The starting design is an antibody Fv, modelled against a partly helical surface of a bacterial NAD-dependent DNA ligase adenylation domain-containing protein. All structures and binding outcomes here are computed predictions, not laboratory measurements.

Target sequence: MTLDSFFVETVDQDLKERIKRLRSIMLINSCIYYEMNENVITDHAWQAFADELADIQNKHPDHVKINWFDQYFEGWDGTSGYNLPLRDPWVYGKAEQILRYHKKEMQNAV

Starting design: VH: QVQLQESGAELVRPGASVKLSCKASGYTSTFRHMNWVKQRPGQGLEWIGNIYASSDVTNYNQKFKDKATLTVDKSSNTAYIQLSSPTSEDSAVYYCTRLLRDISYWGQGTTLTVSA VL: DIQLTQSPALMSASPGEKVTMTCSASSSVTLFYWYQQKPRSSPKPWIYLAKNLASGVPARFSGSGSGTSYSLTISSMEAEDAATYYCQQTNKQPLTFGGGTKLELK

Co-folded model of the target and the binder:
Amino acid sequence: MTLDSFFVETVDQDLKERIKRLRSIMLINSCIYYEMNENVITDHAWQAFADELADIQNKHPDHVKINWFDQYFEGWDGTSGYNLPLRDPWVYGKAEQILRYHKKEMQNAV
Amino acid sequence: QVQLQESGAELVRPGASVKLSCKASGYTSTFRHMNWVKQRPGQGLEWIGNIYASSDVTNYNQKFKDKATLTVDKSSNTAYIQLSSPTSEDSAVYYCTRLLRDISYWGQGTTLTVSA
Amino acid sequence: DIQLTQSPALMSASPGEKVTMTCSASSSVTLFYWYQQKPRSSPKPWIYLAKNLASGVPARFSGSGSGTSYSLTISSMEAEDAATYYCQQTNKQPLTFGGGTKLELK
């Protein structure tokens, strides 16, 4: 592996990891919003993440095959999380965990 | 309080290119996408297309692909629609609109009249 | 393209009557919206995601449906409800609207 090849591979991996993180944020917070009727992040914050994800995927179509909900984000425009797989066991479980922690933090802030 | 403020009414002659604007304010985001919608007098609503401000990626309804050009000025948060070779069929109200987490925001509309 | 067909195109109702209008899609959708438009005004968001009332929409309005069949209901007609109502889908580009239902006060 050349030094240049290592830097290119590292940049590619960082971008794919950012896409994976953003997709996870969209899935989890959409599940909290639609399935649990709760809000952990503001609508502004949700939309900022959605816009970033949609922009990255539009700019880098060669980085969107990451084996992480790929088909559900194909052509996704960032305007809604309603049609994402919100009942996927991993998504729902993480949403419950994060909502539980959030409610505990709200109680401690009182 | 998201606001979409569109440019004023336009009266143009057939064939005279026209550019309409939509300025977004009151909601901060690093990225914007904007939709454009046409409504002829007494008629329904037609989606023209959209644009992503940061990447300049555009998507057009095939019906308007050769009629409309969507652009954006990121520094002023302003979206534009340019209509090439306007005819009387292009006389309509043009709306800019955006969905933000399922909430729809609409400009007031710009009336374009293409004189015979 | 996903075609949305609204029915009826025109209807009228007296104050207090229950009003129901429909919108059918040529294929299944999930991102579905209703708009109210009065003369000389832009469309107003009315119902989002089939069933949720937009801000300021009176509780007498409701939305229902899924897949290819959607409806908007007014439990008791008020004079201010006279308007044209449009349905919209955003699942697939081109984004499409129904042809509208014009609701008049009888």

Residues are numbered sequentially along each chain, not by an antibody scheme, and the binder's are marked heavy or light.

CDR-H3 sits at the center. Heavy R101 forms a salt bridge with target D43, lies against target Y33 and W46, and hydrogen-bonds to the target backbone. Heavy D102 hydrogen-bonds to target Y34 and S80, heavy R98 pairs with target D51, and heavy L99 and L100 rest on target T79 and Q47. Nearby, heavy Y27 meets target H44, CDR-H2 covers the target helix at A54, N58 and K59, and light T30, L31 and L49 gather around target Y82. This design is the first incumbent, the best so far, against which each variant is judged until one displaces it.

## Variant 1

For heavy F31R/S55L with light L49W, the predicted effect on binding is unfavorable. In the incumbent, heavy F31 has no consistent partner, heavy S55 touches target K59, and light L49 fits against target Y34 and Y82. Both contacting side chains grow, so crowding is possible, but the variant cannot be placed reliably and no single edit can be blamed.

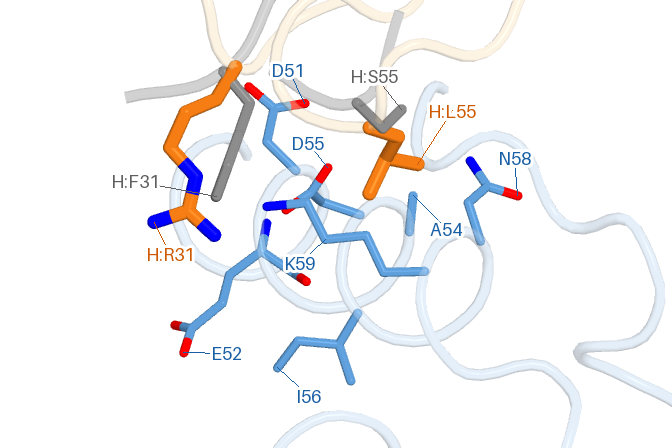
Heavy S55L and F31R overlaid on the incumbent's pose near target D51, D55 and K59, with old side chains gray, new ones orange and target residues blue. The close-ups each come from a single predicted structure, whose polar contacts are dashed; only those that persist from model to model count as bonds in the text.

## Variant 2

Heavy T28Y/S54H/D102N gives a worse predicted binder. Heavy T28 has no steady contact beforehand and heavy S54 only grazes target D55, whereas heavy D102 hydrogen-bonds to target Y34 and S80. Asparagine keeps aspartate's shape but loses its charge, which may weaken those bonds. Without a dependable pose, the added bulk at the other positions remains a suspect too.

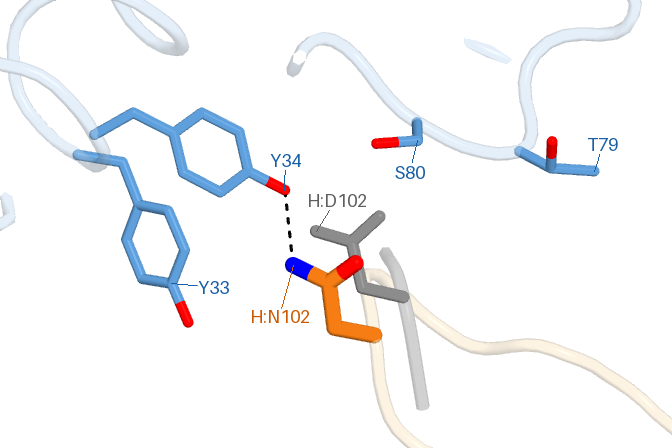
Heavy D102N with target Y33, Y34, T79 and S80.

## Variant 3

The next variant is heavy Y27V/R101Y/D102N, and its modelled binding is weaker than the incumbent's. It removes the ring that lies on target H44 and neutralizes neighboring charges in CDR-H3. No trustworthy pose emerges, but tyrosine cannot reproduce arginine's salt bridge to target D43, which plausibly contributes to the loss.

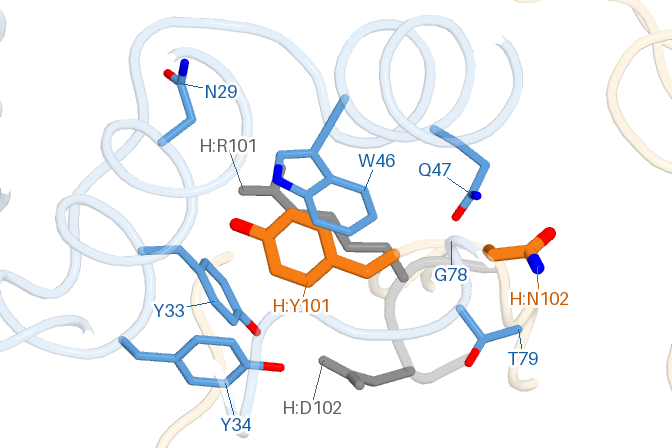
Heavy R101Y/D102N among target Y33, Y34, W46 and T79.

## Variant 4

Heavy F31M/Y52V/L100V leaves predicted binding about unchanged, and the incumbent stays. Heavy M31 finds no regular partner, and heavy V52 gives up the tyrosine's contacts with target A54 and D77. Heavy V100 meets target D43 and H44, where leucine met target Q47. Heavy R101 gains a hydrogen bond to target N39, while heavy Y27, S55 and V57 lose their packing. Either gains offset losses, or these outer contacts contribute little.

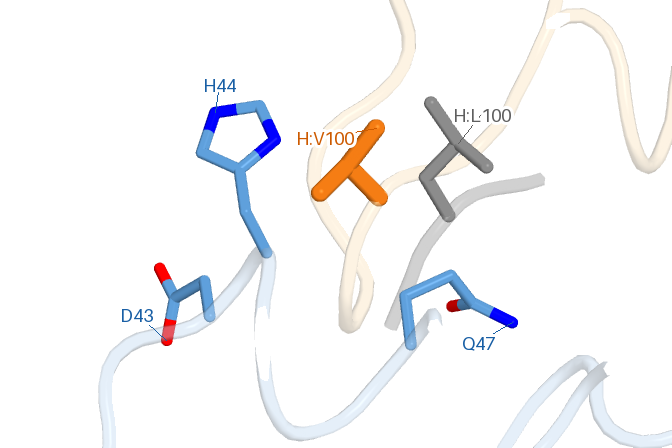
Heavy L100V beside target D43, H44 and Q47.

## Variant 5

Within the binder, heavy S55W/R101W with light L49I lowers the expected affinity. The original residues touch target K59, D43 and the Y34 and Y82 rings, respectively, while their replacements cannot be located with confidence. Tryptophan might seem suited to the aromatic neighbors of heavy R101, but it offers target D43 no countercharge. That is a likely cost, though the other edits may add to it.

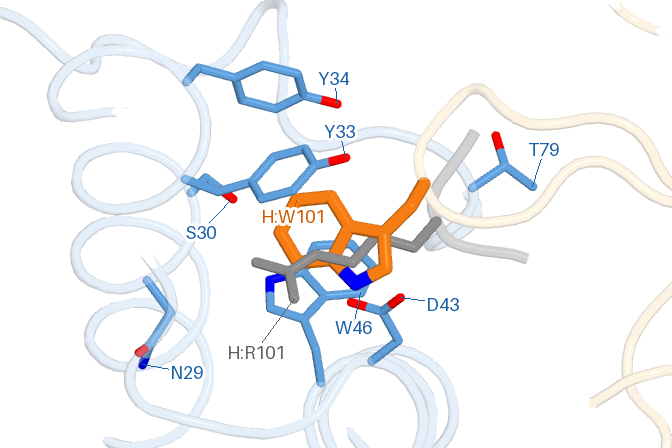
Heavy R101W with target Y33, D43 and W46.

## Variant 6

The computed effect of heavy S29F/H33Y/R101K on binding is unfavorable. In the incumbent, heavy S29 makes no lasting contact and heavy H33 just brushes target D77 and T79. Lysine preserves the charge of heavy R101 but lacks its flat guanidinium group, which can lie against rings while donating hydrogen bonds. Charge alone may therefore be insufficient, although the accompanying edits and an uncertain pose leave this unproven.

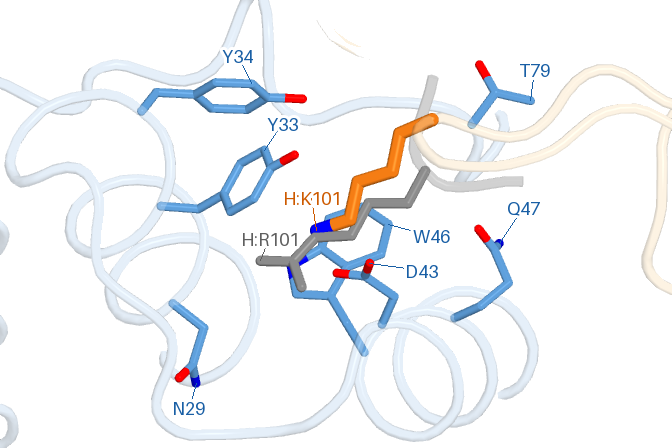
Heavy R101K near target N29, Y33, D43 and W46.

## Variant 7

Heavy D102V alone makes a worse binder in the prediction. No reliable placement results, but this time the cause is isolated to one position. Valine's side chain cannot accept hydrogen bonds from target Y34 or S80. Together with the asparagine-containing variants, this suggests that these hydroxyl-bearing residues prefer a carboxylate.

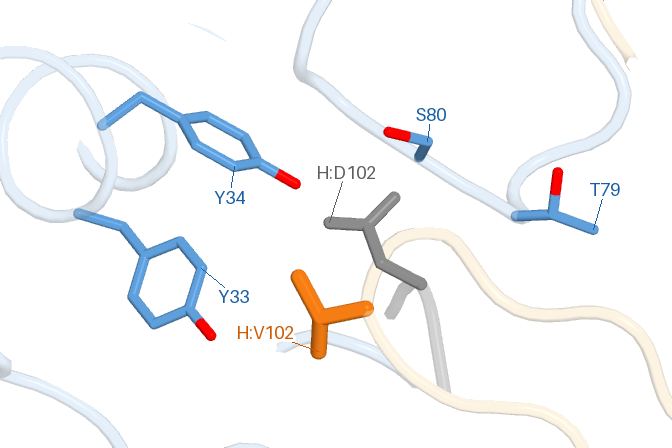
Heavy D102V superimposed on the incumbent's pose, with target Y34, T79 and S80.

## Variant 8

Here the edit is light N91L, and predicted binding is weaker than the incumbent's. The asparagine makes only a glancing contact with target N83, and the leucine variant has no settled pose. So slight a contact does not explain the loss.

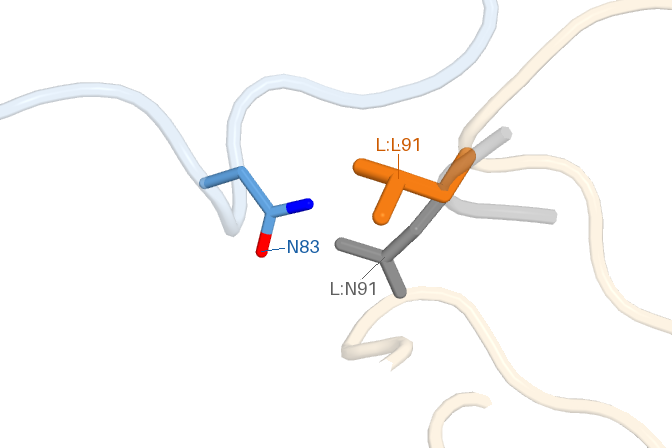
Light N91L next to target N83.

## Variant 9

Heavy L100E greatly strengthens predicted binding, and this variant becomes the incumbent. Glutamate lies against target Q47 just as leucine did. Elsewhere, heavy R32 gains packing with target A48 and heavy Y52 with target D55, while heavy R101 loses its hydrogen bond to the backbone of target N29.

These modest changes do not fully account for so large a gain. One reading is that the polar surroundings of target Q47 and H44 suit a carboxylate better than leucine or the valine tried earlier. Glutamate retains a short hydrocarbon stem for packing and adds a tip that can accept hydrogen bonds.

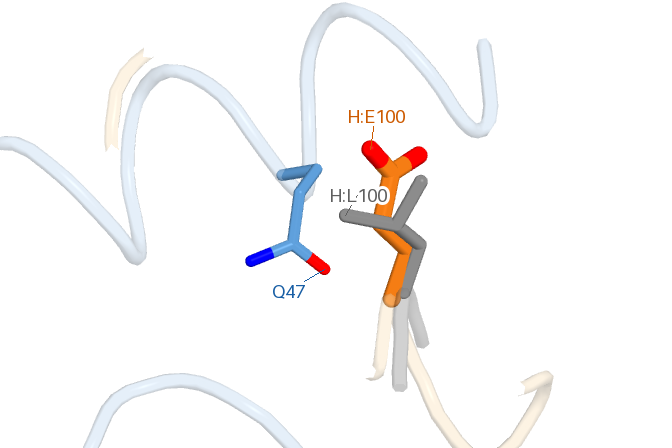
Heavy L100E against target Q47.

## Variant 10

The light F32Y edit sharply decreases the binder's computed affinity. The phenylalanine has no regular target contact, and the variant yields no credible pose, so contacts offer no explanation. The added hydroxyl might disturb packing within the antibody itself.

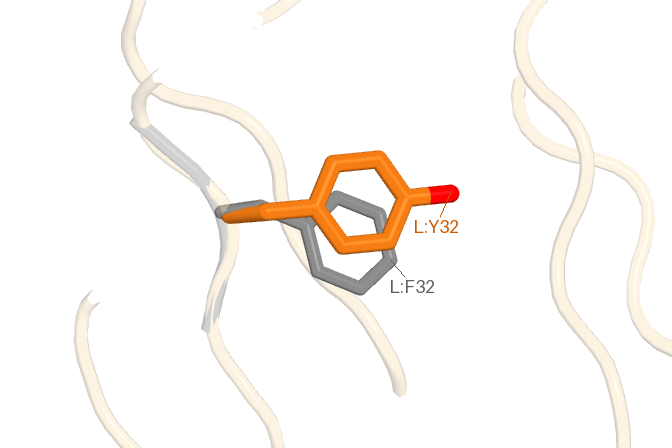
Light F32Y laid onto the incumbent's pose, with no target residue near enough to draw.

## Variant 11

For heavy H33Y, the predicted effect is about neutral, so the edit is not kept. In the current incumbent, the histidine hydrogen-bonds to target D51. Tyrosine instead leans on target T79, and heavy R32 loses its packing with target A48. The exchange of a polar contact for a packing contact appears to be roughly even.

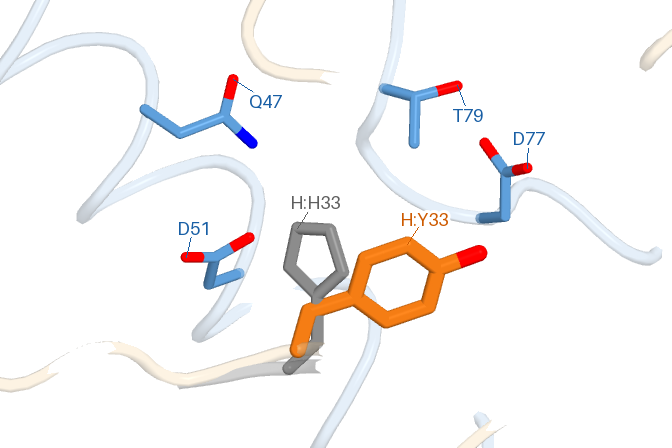
Heavy H33Y with target Q47, D51, D77 and T79.

## Variant 12

Heavy F31K/H33Y/V57K is modelled as a far worse binder, with no dependable placement. Since heavy H33Y alone is neutral, suspicion falls on the lysines or on the combination. Heavy F31 has no steady contact to lose, but heavy V57 sits against target N58 and K59. A lysine there would bring like charges together, making repulsion a reasonable guess.

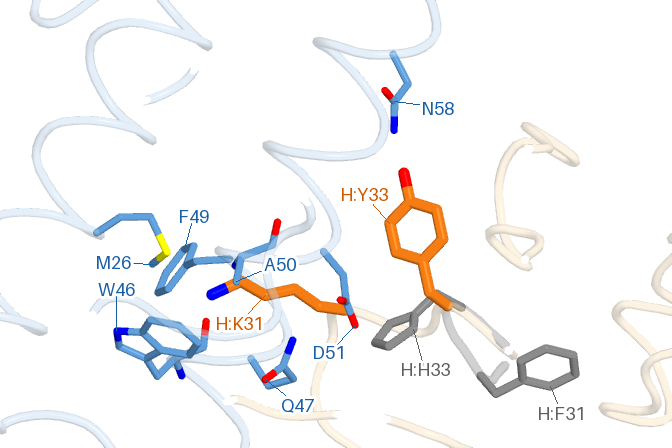
Heavy F31K/H33Y overlaid on the incumbent's pose near target Q47, D51 and N58.

## Variant 13

This variant combines heavy H33Y/L99K with light Q93K, and its predicted binding is stronger than the incumbent's. All three edits are carried forward alongside heavy L100E.

Heavy Y33 again trades the hydrogen bond to target D51 for packing with target T79, and heavy K99 keeps leucine's contact with that threonine. Light K93 skims target G75, where glutamine skimmed target D77, and heavy Y52 gains contact with target N58. Because heavy H33Y is neutral alone, the lysines probably contribute, perhaps by placing positive charge near target D77. Neither forms a salt bridge here, and their effects cannot be separated.

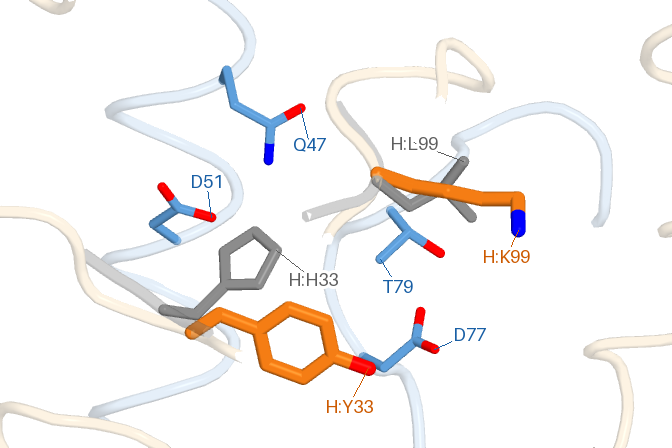
Heavy H33Y/L99K beside target D51, D77 and T79.

## Variant 14

Heavy Y52D/R101V with light L49I greatly weakens modelled binding. In the incumbent, heavy Y52 contacts target A54, N58 and the D77 backbone, and light L49 still meets target Y34 and Y82. The new contacts are uncertain, but valine lacks both the reach and the charge with which heavy R101 engages target D43. Every replacement of that arginine has come with a predicted loss, though always alongside other edits.

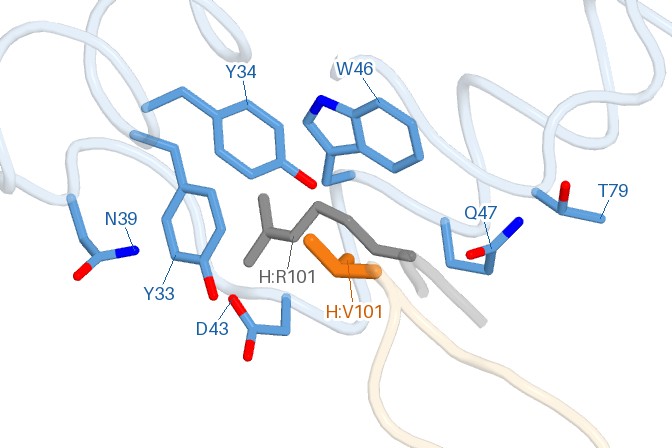
Heavy R101V among target Y33, D43, W46 and Q47.

## Variant 15

Heavy F31K with light T30S/L95R increases the binder's expected affinity, and all three edits enter the new incumbent. Light L95 had no consistent contact, whereas light R95 forms a salt bridge with target D77 and rests against target T79. Heavy K31 now grazes target A48 and D51, and light S30, like the threonine, only brushes target Y82 and N83.

The pose also shifts. Heavy Y27 picks up target H44, heavy R32 moves its packing from target D51 to Q47, and heavy Y52 leaves target A54. Heavy Y33 leaves target T79 and gains a backbone hydrogen bond to target D51. The new salt bridge is an attractive explanation, but no variant isolates it. The presence of heavy F31K in this improvement also makes heavy V57K the likelier problem in variant 12.

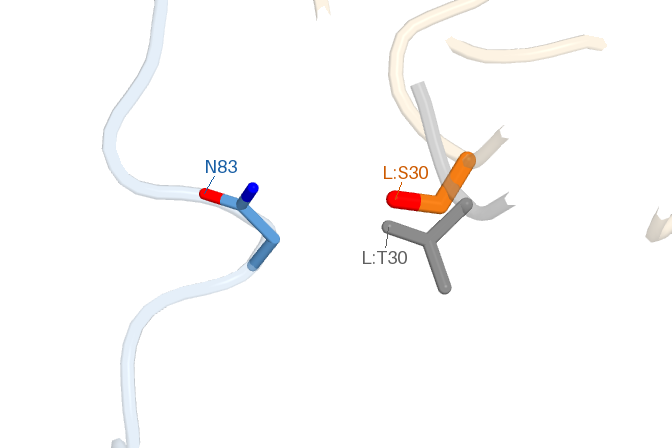
Light T30S near target N83.

## Variant 16

For heavy E100Q with light K93Y/R95L, the predicted effect is strongly unfavorable, and the incumbent stays. Before the edits, heavy E100 hydrogen-bonds to target H44, light K93 lies against target D77, and light R95 pairs with that same aspartate. Afterward, no convincing pose is found. Every edit removes a charge, so lost electrostatic complementarity is a plausible cause, though the share of each is unknown.

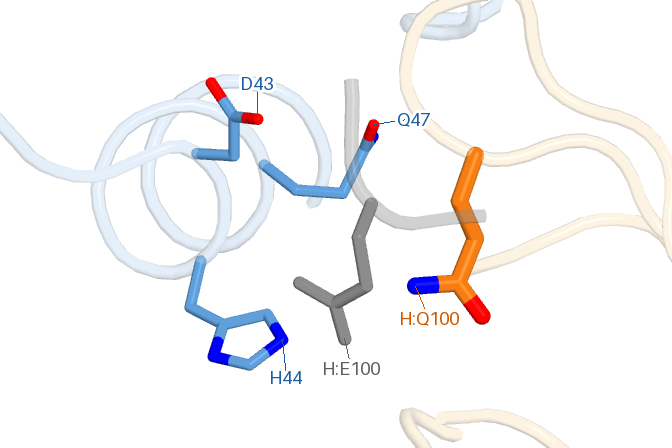
Heavy E100Q with target D43, H44 and Q47.

## What the target wants

The best design overall is variant 15, predicted to bind far better than the start, with a confidently modelled interface. It carries heavy F31K/H33Y/L99K/L100E and light T30S/Q93K/L95R.

Final design: VH: QVQLQESGAELVRPGASVKLSCKASGYTSTKRYMNWVKQRPGQGLEWIGNIYASSDVTNYNQKFKDKATLTVDKSSNTAYIQLSSPTSEDSAVYYCTRKERDISYWGQGTTLTVSA VL: DIQLTQSPALMSASPGEKVTMTCSASSSVSLFYWYQQKPRSSPKPWIYLAKNLASGVPARFSGSGSGTSYSLTISSMEAEDAATYYCQQTNKKPRTFGGGTKLELK

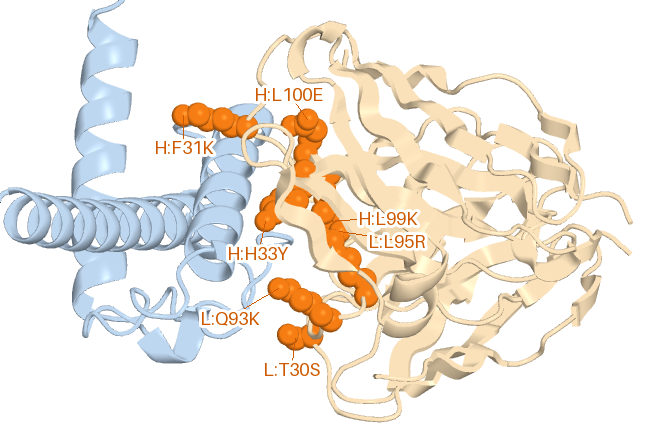
The final complex, with the target pale blue, the binder pale orange and side chains that differ from the start as orange spheres.

The predictions favor a polar, charged CDR-H3. They prefer arginine at heavy 101, pairing with target D43 beside target Y33 and W46, and aspartate at heavy 102, hydrogen-bonding to target Y33 and Y34. Glutamate at heavy 100, which ends up bonded to target H44, is the only gain traced to a single edit.

Around this center, they favor positive residues facing the target's acids, with heavy R32 at target D51 and light R95, light K93 and heavy K99 along the target loop bearing D77 and T79. The evidence for that loop comes from grouped edits. Nonpolar packing persists where light L31 and L49 meet target Y82, while heavy 31, 33 and 52 each tolerate some substitution.

The predictions argue against replacing heavy R101 or D102, removing the charges at heavy 100 and light 93 and 95 together, and probably placing lysine opposite target K59. They also favor keeping light F32 and N91, where single edits cost predicted binding even though the original residues hardly contact the target.